# Substitutions in a minibinder against a bacterial acyl carrier protein

A serine at the start of a helix, flanked by glutamates and hydrophobic side chains, marks the binding site on the target, a bacterial acyl carrier protein. No affinity measurements support what follows: structures and outcomes alike are computed predictions.

Target sequence: MNERNNLSNTSNAANDNVVLADLGTMIREVIGEEWAEDVPIEMETSFAKDLELESIEFVALAERLKEKFGKEVDFAGWLGSMELEQILQLRVGQLVEFIVRCNSASPTA

Starting binder, 79 residues: SDEEELARATEEIIAEAYRRLTAAGLSDETITIVLAANLMRPQRGIDAAPPSESVEDLIERMRRKAAEEVDKVIEYYAQ

Predicted complex (target, then binder):
């Protein structure tokens, strides 16, 4: 019963929390241990304002996303589809939701 | 104005980064990620700039940081 009808809904809620935790670990690993302890990584955390990722750290993050969540997670394509204002206001939670959607939508096509 | 000068400098920084990454043979995926990172970083630097910093000094700092960031990415893929 739950598996049939609640899968996507349960996956979204539980997956958001799991994906957020995994993403937080990845971000902390690419920015370094000392800095990682001082930066909270939550759904509302801003990439531009709260995180200070260098270009190489973003590249490393993109590679880890594909490794962990699958090749369907096209971080570069997602960023490339955004307007400047969207990129400047990008939050960790939006990336979490993107990952969840990529893994939920891809199996059928 | 200072705002117009900053906007032009940002466009030039992005264009230079694109040229260098393309000349180095990096993938469109990697180039897109680096350009997005370069858009985010200058905004934080602008927001946190000390009141005494001239717009010229800010622009030079932005250019130097962007060039260093592009260097690191190119070196990463050259190994």
């Amino acid at each position: 019963m739950n598996e049939r009808n609640n899968l996507s809904n349960t996956s979204n809620a539980a997956n958001d929390n799991v994906v957020l935790a995994d993403l937080g670990t990845m971000i902390r690993e690419v920015i370094g241990e000392e800095w990682a302890e001082d930066v909270p990584i939550e759904m509302e955390t801003s990439f531009a304002k709260d995180l200070e990722l260098e270009s190489i750290e973003f590249v490393a993050l993109a590679e880890r996303l594909k490794e962990k969540f699958g090749k369907e997670v096209d971080f570069a394509g997602w960023l490339g589809s955004m307007e400047l204002e969207q990129i400047l206001q990008l939050r960790v939670g939006q990336l979490v939701e993107f990952i969840v959607r990529c893994n939920s939508a891809s199996p059928t096509a | 104005s200072d705002e117009e000068e900053l906007a032009r400098a940002t466009e030039e920084i992005i264009a230079e980064a694109y040229r260098r990454l393309t000349a180095a043979g990096l993938s469109d995926e990697t180039i897109t990620i680096v350009l997005a990172a370069n858009l985010m970083r200058p905004q934080r630097g602008i927001d946190a700039a000390p009141p005494s910093e001239s717009v010229e000094d800010l622009i030079e700092r932005m250019r130097r940081k962007a060039a260093e960031e592009v260097d690191k990415v190119i070196e990463y893929y050259a190994q």

Binder helix 2 runs past this serine, target Ser55, and covers target Phe58, Val59 and Ala76. Binder helix 3 meets target Glu54, Ser55, Ile56, Val59 and Glu63. All substitutions are in the binder, and each mutant is compared with the parent sequence, the best design at that point.

## Around target Ser55 and Ile56

Relative to the parent sequence, V34F is predicted to strongly disfavor complex formation. Binder Val34 rests against target Ser55, whereas the mutant yields no reliable bound structure. A phenyl ring may be too large for this space.

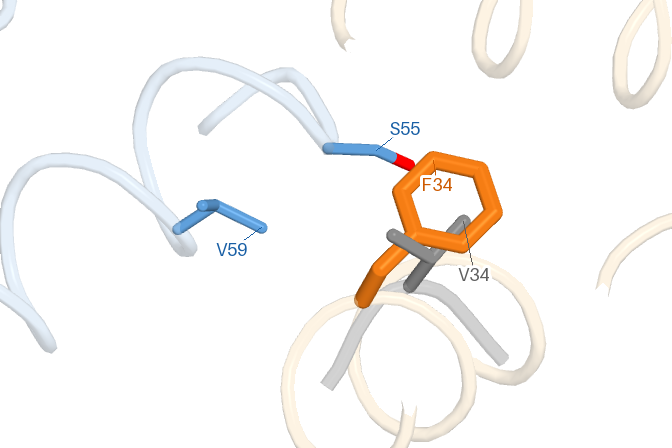
V34F beside target Ser55 and Val59, with the old side chain gray, the new one orange and target residues blue. These views use one predicted model apiece and draw its polar contacts as dashes; the discussion ignores those that don't recur across predictions.

Y76K is assessed next, and the predicted verdict is a gain. Lysine keeps the contact with target Ile56 but gives up the tyrosine's hydrogen bond to target Glu63. Binder Tyr77 now packs against both residues, and binder Thr30 reaches target Val59, suggesting that removing the ring lets the helices settle. Y76K enters the parent sequence.

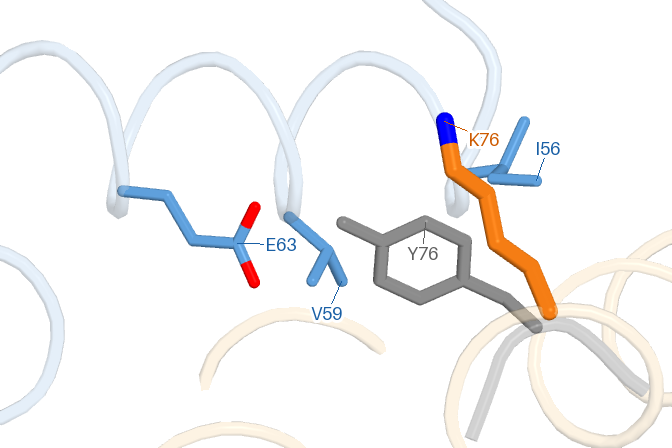
Y76K with target Ile56, Val59 and Glu63.

Given V34S, the binder is expected to bind worse. Serine only grazes target Ser55 and Val59. Binder Asn38 gains a hydrogen bond to target Ser55 and binder Met40 adds contacts, but these apparently do not replace the valine's packing.

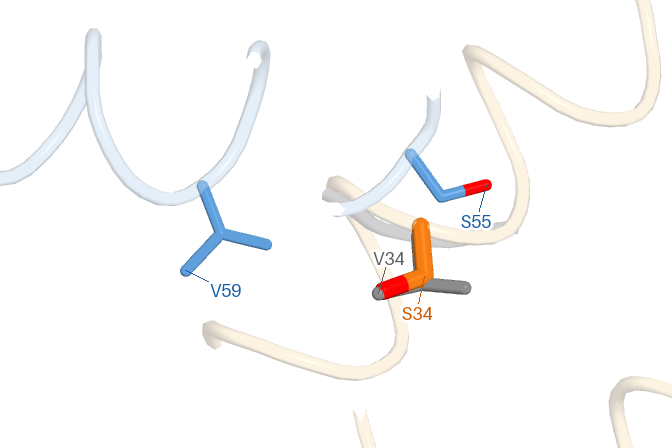
V34S with target Ser55 and Val59.

## Target Glu63 and the surface around Phe58

Y77F appears to disfavor the modelled complex. Phenylalanine still lies against target Ile56 and Val59, but lacks the hydroxyl that bonds to target Glu63, a likely source of the loss. The salt bridge from binder Lys65 to target Glu54 also disappears.

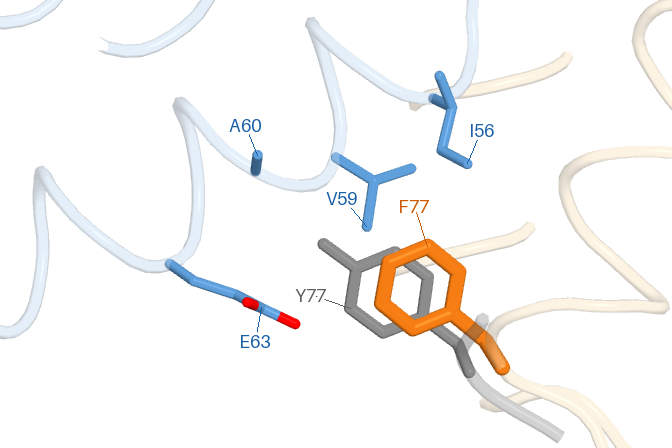
Y77F with target Ile56, Val59, Ala60 and Glu63.

For M40I with Y77F, the computed verdict is a large loss. The bond to target Glu63 is again missing, and binder Ile40 touches target Ala48 and Ile87 but no longer Phe58. Since Y77F alone costs less, methionine's longer, flexible side chain probably matters.

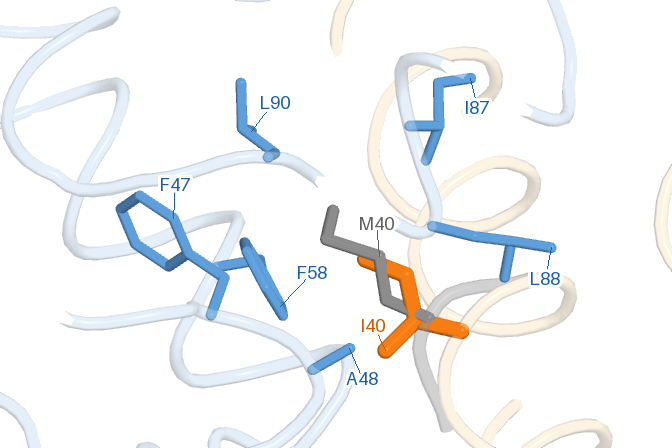
M40I with target Phe47, Ala48, Phe58 and Ile87.

With I33M and V34I, the binder is expected to bind far worse. In the parent sequence, Ile33 covers target Phe58, Val59 and Ala76, and Val34 meets target Ser55. The mutant cannot be placed with confidence. Crowding is plausible, but neither substitution is isolated.

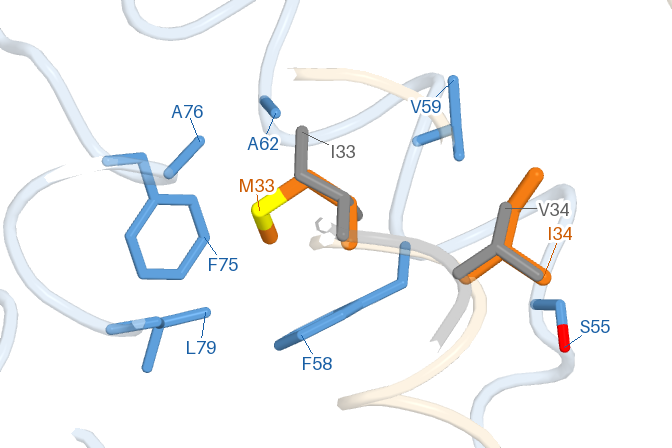
I33M and V34I with target Ser55, Phe58, Val59 and Ala76.

## The rim of the interface

K76V seems to leave predicted complex formation unaffected, and lysine stays. Both side chains contact target Ile56, so a positive charge appears unnecessary here. A new hydrogen bond from binder Arg44 to the backbone of target Ala48 brings no clear benefit.

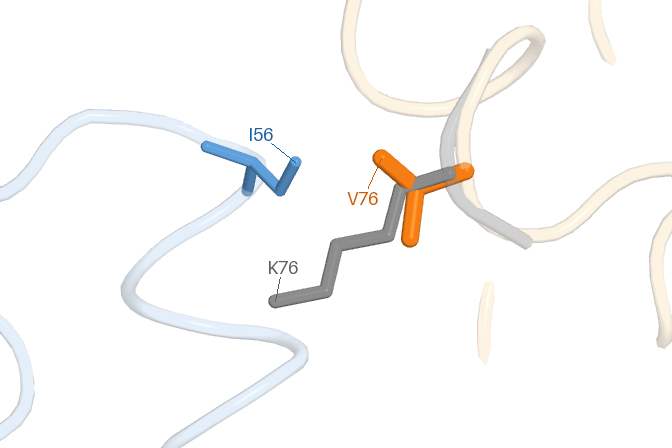
K76V with target Ile56.

For E29W with R44E, the predicted verdict is a large loss. The original residues form salt bridges, binder Glu29 with target Lys66 and binder Arg44 with target Glu52. The mutant, which has no dependable pose, removes both pairings and may introduce repulsion from target Glu52.

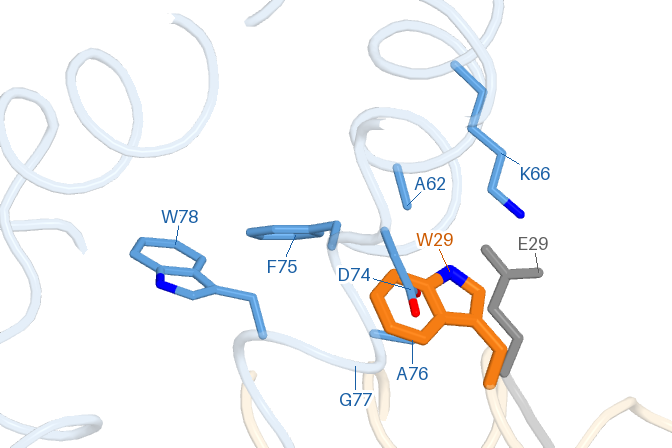
E29W, laid onto the earlier design's pose, with target Lys66, Asp74 and Ala76.

If the binder carries N38D and K76Y, it is predicted to bind worse. Binder residue 38 still only brushes target Ser55. The restored tyrosine contacts target Ile56, but the packing that accompanied Y76K vanishes. This fits the earlier result, although an added carboxylate near an acidic surface may also contribute.

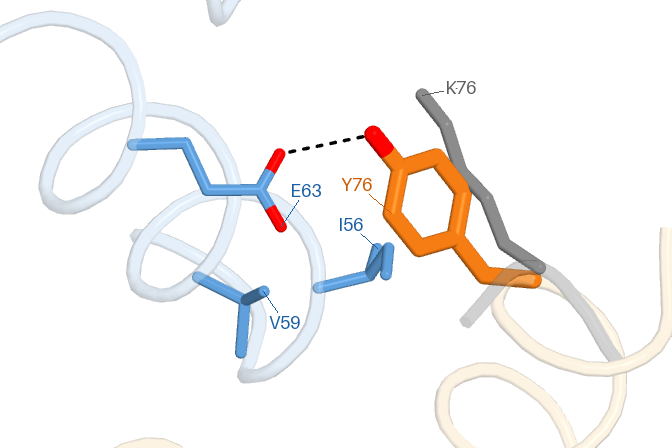
K76Y with target Ile56, Val59 and Glu63.

Relative to the parent sequence, L39W leaves modelled complex formation about the same and is not retained. Either side chain lies against target Leu84, suggesting room for bulk. Added contacts from binder Ala36 to target Ile87 and binder Met40 to target Phe47 make no evident difference.

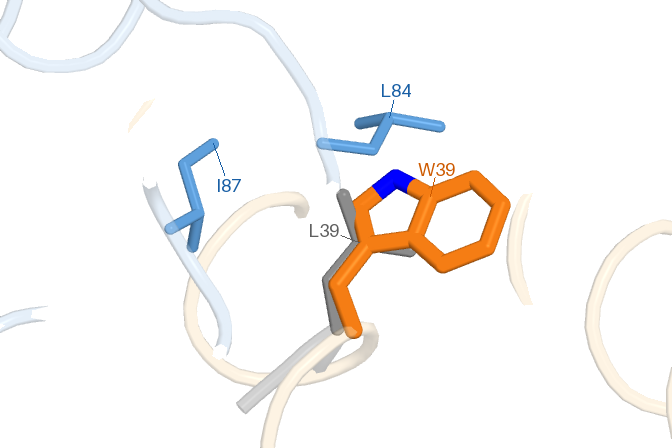
L39W with target Leu84 and Ile87.

R44E is assessed with V73S, and the computed verdict is a large loss. No credible complex emerges. Reversing the charge opposite target Glu52 could be responsible, as could putting a small polar residue where valine meets target Ser55 and Ile56.

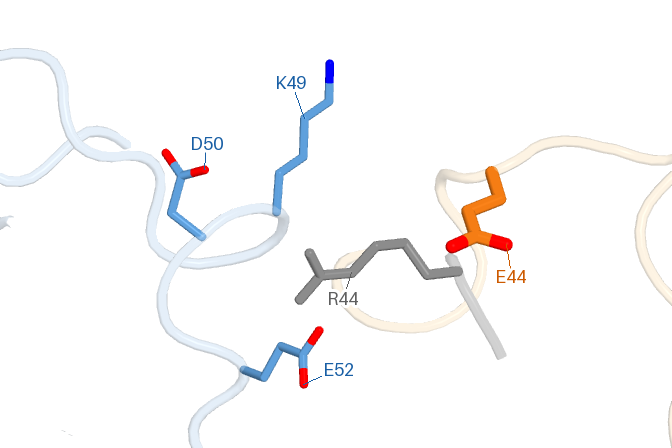
R44E, laid onto the earlier design's pose, with target Lys49, Asp50 and Glu52.

## Along the target helix from Ile56 to Glu63

Given I33V, the binder is expected to bind no differently, and isoleucine stays. Valine preserves the contacts with target Phe58, Val59 and Ala76, so this patch seems to accept a branched hydrophobic side chain one carbon smaller.

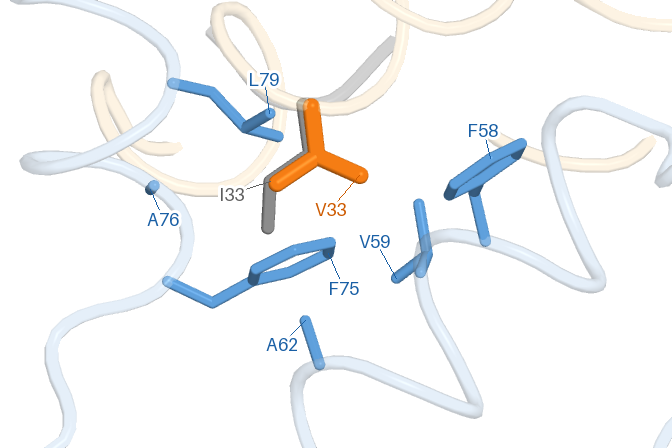
I33V with target Phe58, Val59, Ala62 and Ala76.

Y77L is predicted to strongly disfavor complex formation. Leucine keeps contact with target Ile56 and Val59 but loses Glu63. Binder Lys65 also loses its salt bridge, and binder Glu69 its packing against target Glu54 and its bond to the target Ser55 backbone. Phenylalanine does less harm, so the ring may help position helix 3.

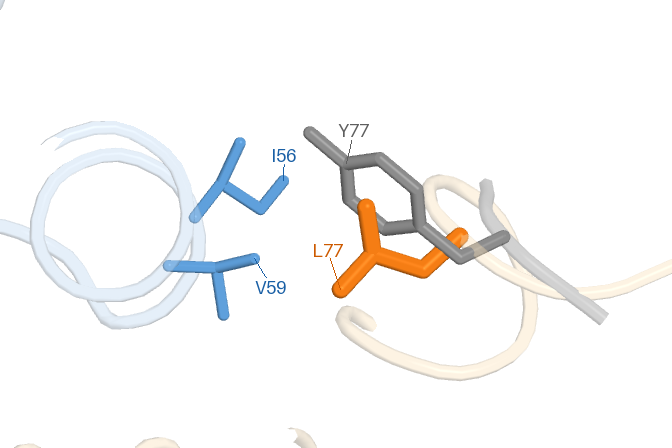
Y77L, with the old binder laid onto the new pose, beside target Ile56 and Val59.

For T30Y with Y77K, the predicted verdict is a large loss. Binder Tyr30 keeps the contact with target Val59 and hydrogen-bonds to target Glu63, which also forms a salt bridge with binder Lys77. However, position 77 no longer covers target Ile56 and Val59, and the polar contacts apparently cannot compensate.

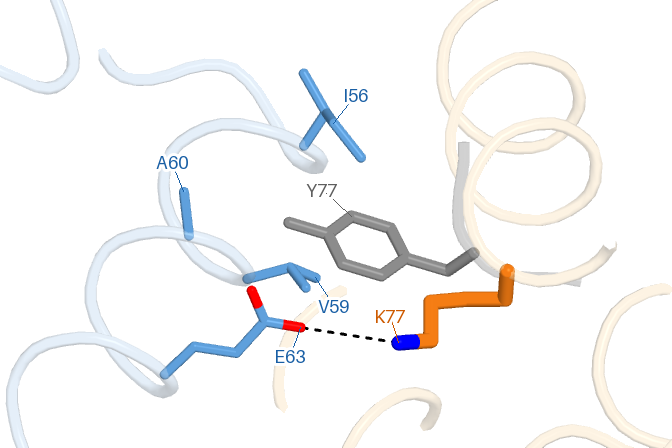
Y77K with target Ile56, Val59, Ala60 and Glu63.

With V73G, the binder is expected to bind far worse. Glycine removes the side chain that meets target Ser55 and Ile56, and no reliable pose remains. Its flexible backbone may also destabilize helix 3.

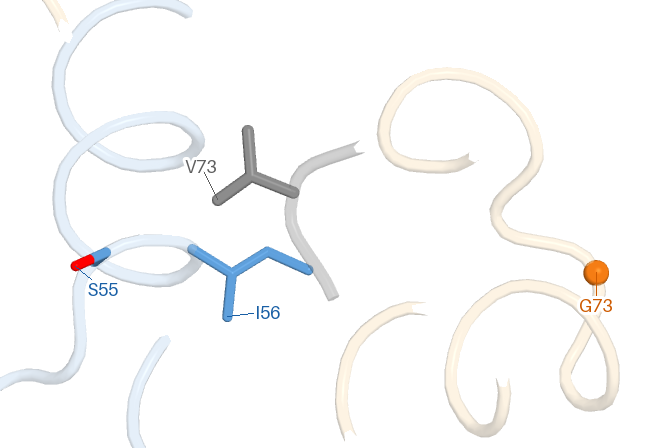
V73G, laid onto the earlier design's pose, with target Ser55 and Ile56.

## Target Glu54, Ser55 and the facing binder helices

Together, T30I and N38Q are predicted to favor complex formation. Isoleucine offers target Val59 a fully nonpolar partner, while the longer glutamine hydrogen-bonds to target Ser55, which asparagine scarcely reaches. Binder Met40 adds contact with target Phe47, and binder Arg44 bonds to the target Ala48 backbone. Either substitution could account for the gain, and both are carried forward.

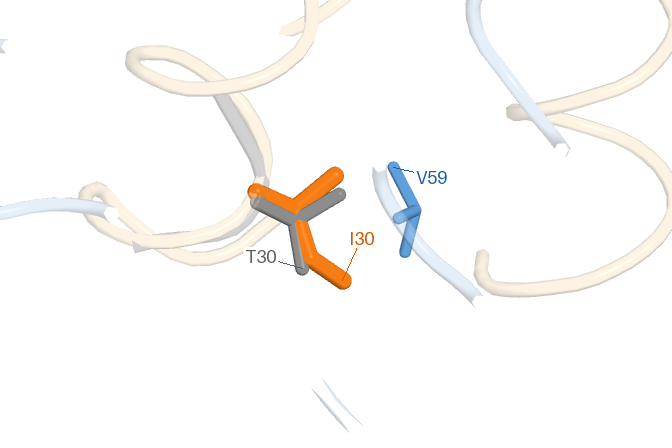
T30I with target Val59.

For I30Q with E69L, the computed verdict is a large loss. The mutant has no trustworthy bound arrangement. Glutamine puts a polar group at the position facing target Val59, and leucine cannot reproduce the hydrogen bonds from binder Glu69 to the side chain and backbone of target Ser55. Either change may be costly.

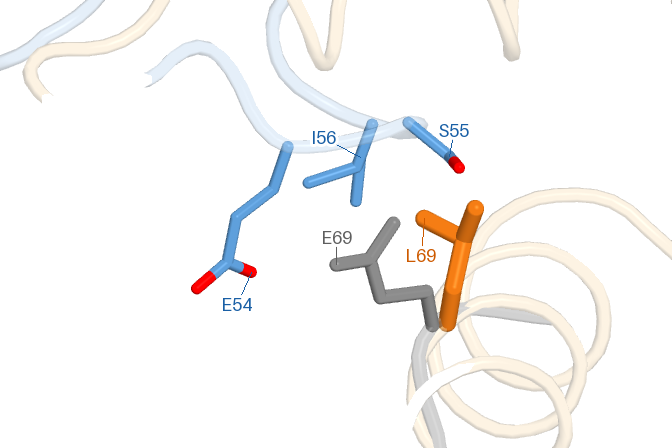
E69L, laid onto the earlier design's pose, with target Glu54, Ser55 and Ile56.

Given E69N, the binder is predicted to bind worse. The shorter asparagine hardly reaches target Glu54 and Ser55, and the hydrogen bonds from binder Gln38 and Arg44 disappear too. Glutamate's bonds to target Ser55 seem to outweigh any repulsion from target Glu54.

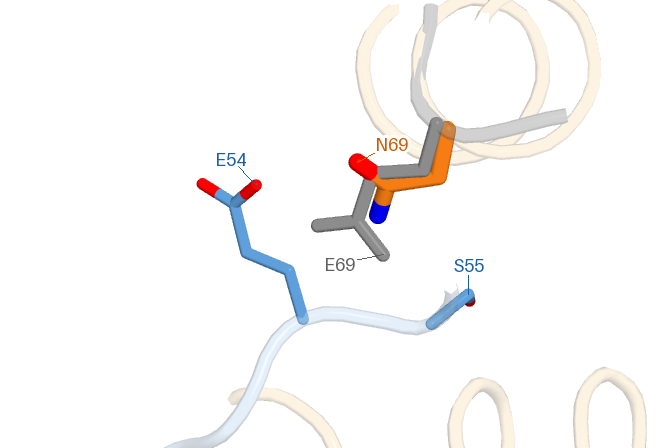
E69N with target Glu54 and Ser55.

Relative to the parent sequence, P42I favors the modelled complex and is retained. Neither residue makes a steady target contact, so contacts do not explain the gain. Proline interrupts backbone hydrogen bonding, and replacing it may stabilize binder helix 2.

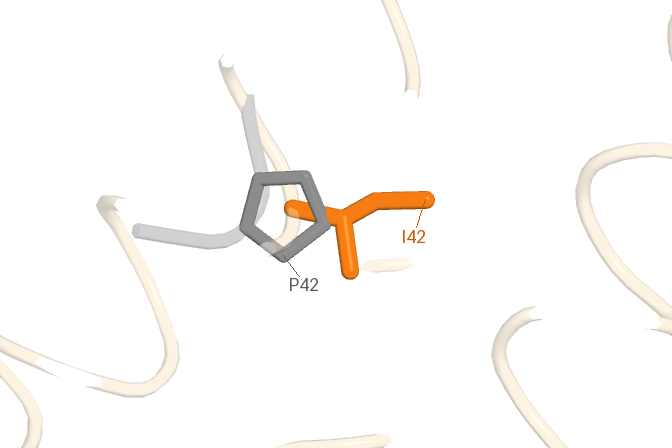
P42I, with no target residue close enough to be drawn.

## The interface as a whole

The best design carries T30I, N38Q, P42I and Y76K. It is predicted to bind far better than the starting design, with a confidently modelled interface.

Final binder: SDEEELARATEEIIAEAYRRLTAAGLSDEIITIVLAAQLMRIQRGIDAAPPSESVEDLIERMRRKAAEEVDKVIEKYAQ

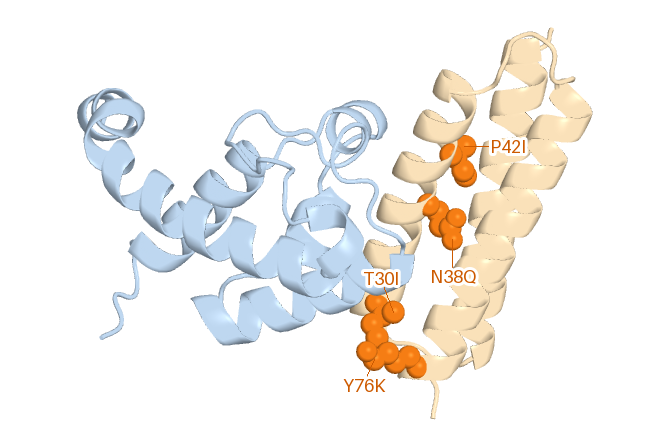
The final complex, with the target pale blue, the binder pale orange and side chains that differ from the start as orange spheres.

Around target Ser55, the predictions favor compact valines at binder positions 34 and 73 and a hydrogen-bonding glutamate at 69. Binder Gln38 at this serine and Ile30 at target Val59 are favored as a pair. The surface around target Phe58 suits isoleucine or valine at binder position 33 and probably methionine at 40. Position 77 does best with tyrosine, whose ring covers target Ile56 and Val59 while its hydroxyl reaches target Glu63. Binder position 76 accepts lysine or valine, position 39 accepts leucine or tryptophan, and position 42 prefers isoleucine to proline.

The predictions argue against phenylalanine or serine at binder position 34, glycine at 73, asparagine at 69, tyrosine at 76, and loss of the ring or hydroxyl at 77. They also suggest keeping binder Glu29 and Arg44 opposite target Lys66 and Glu52, although that evidence comes only from double mutants.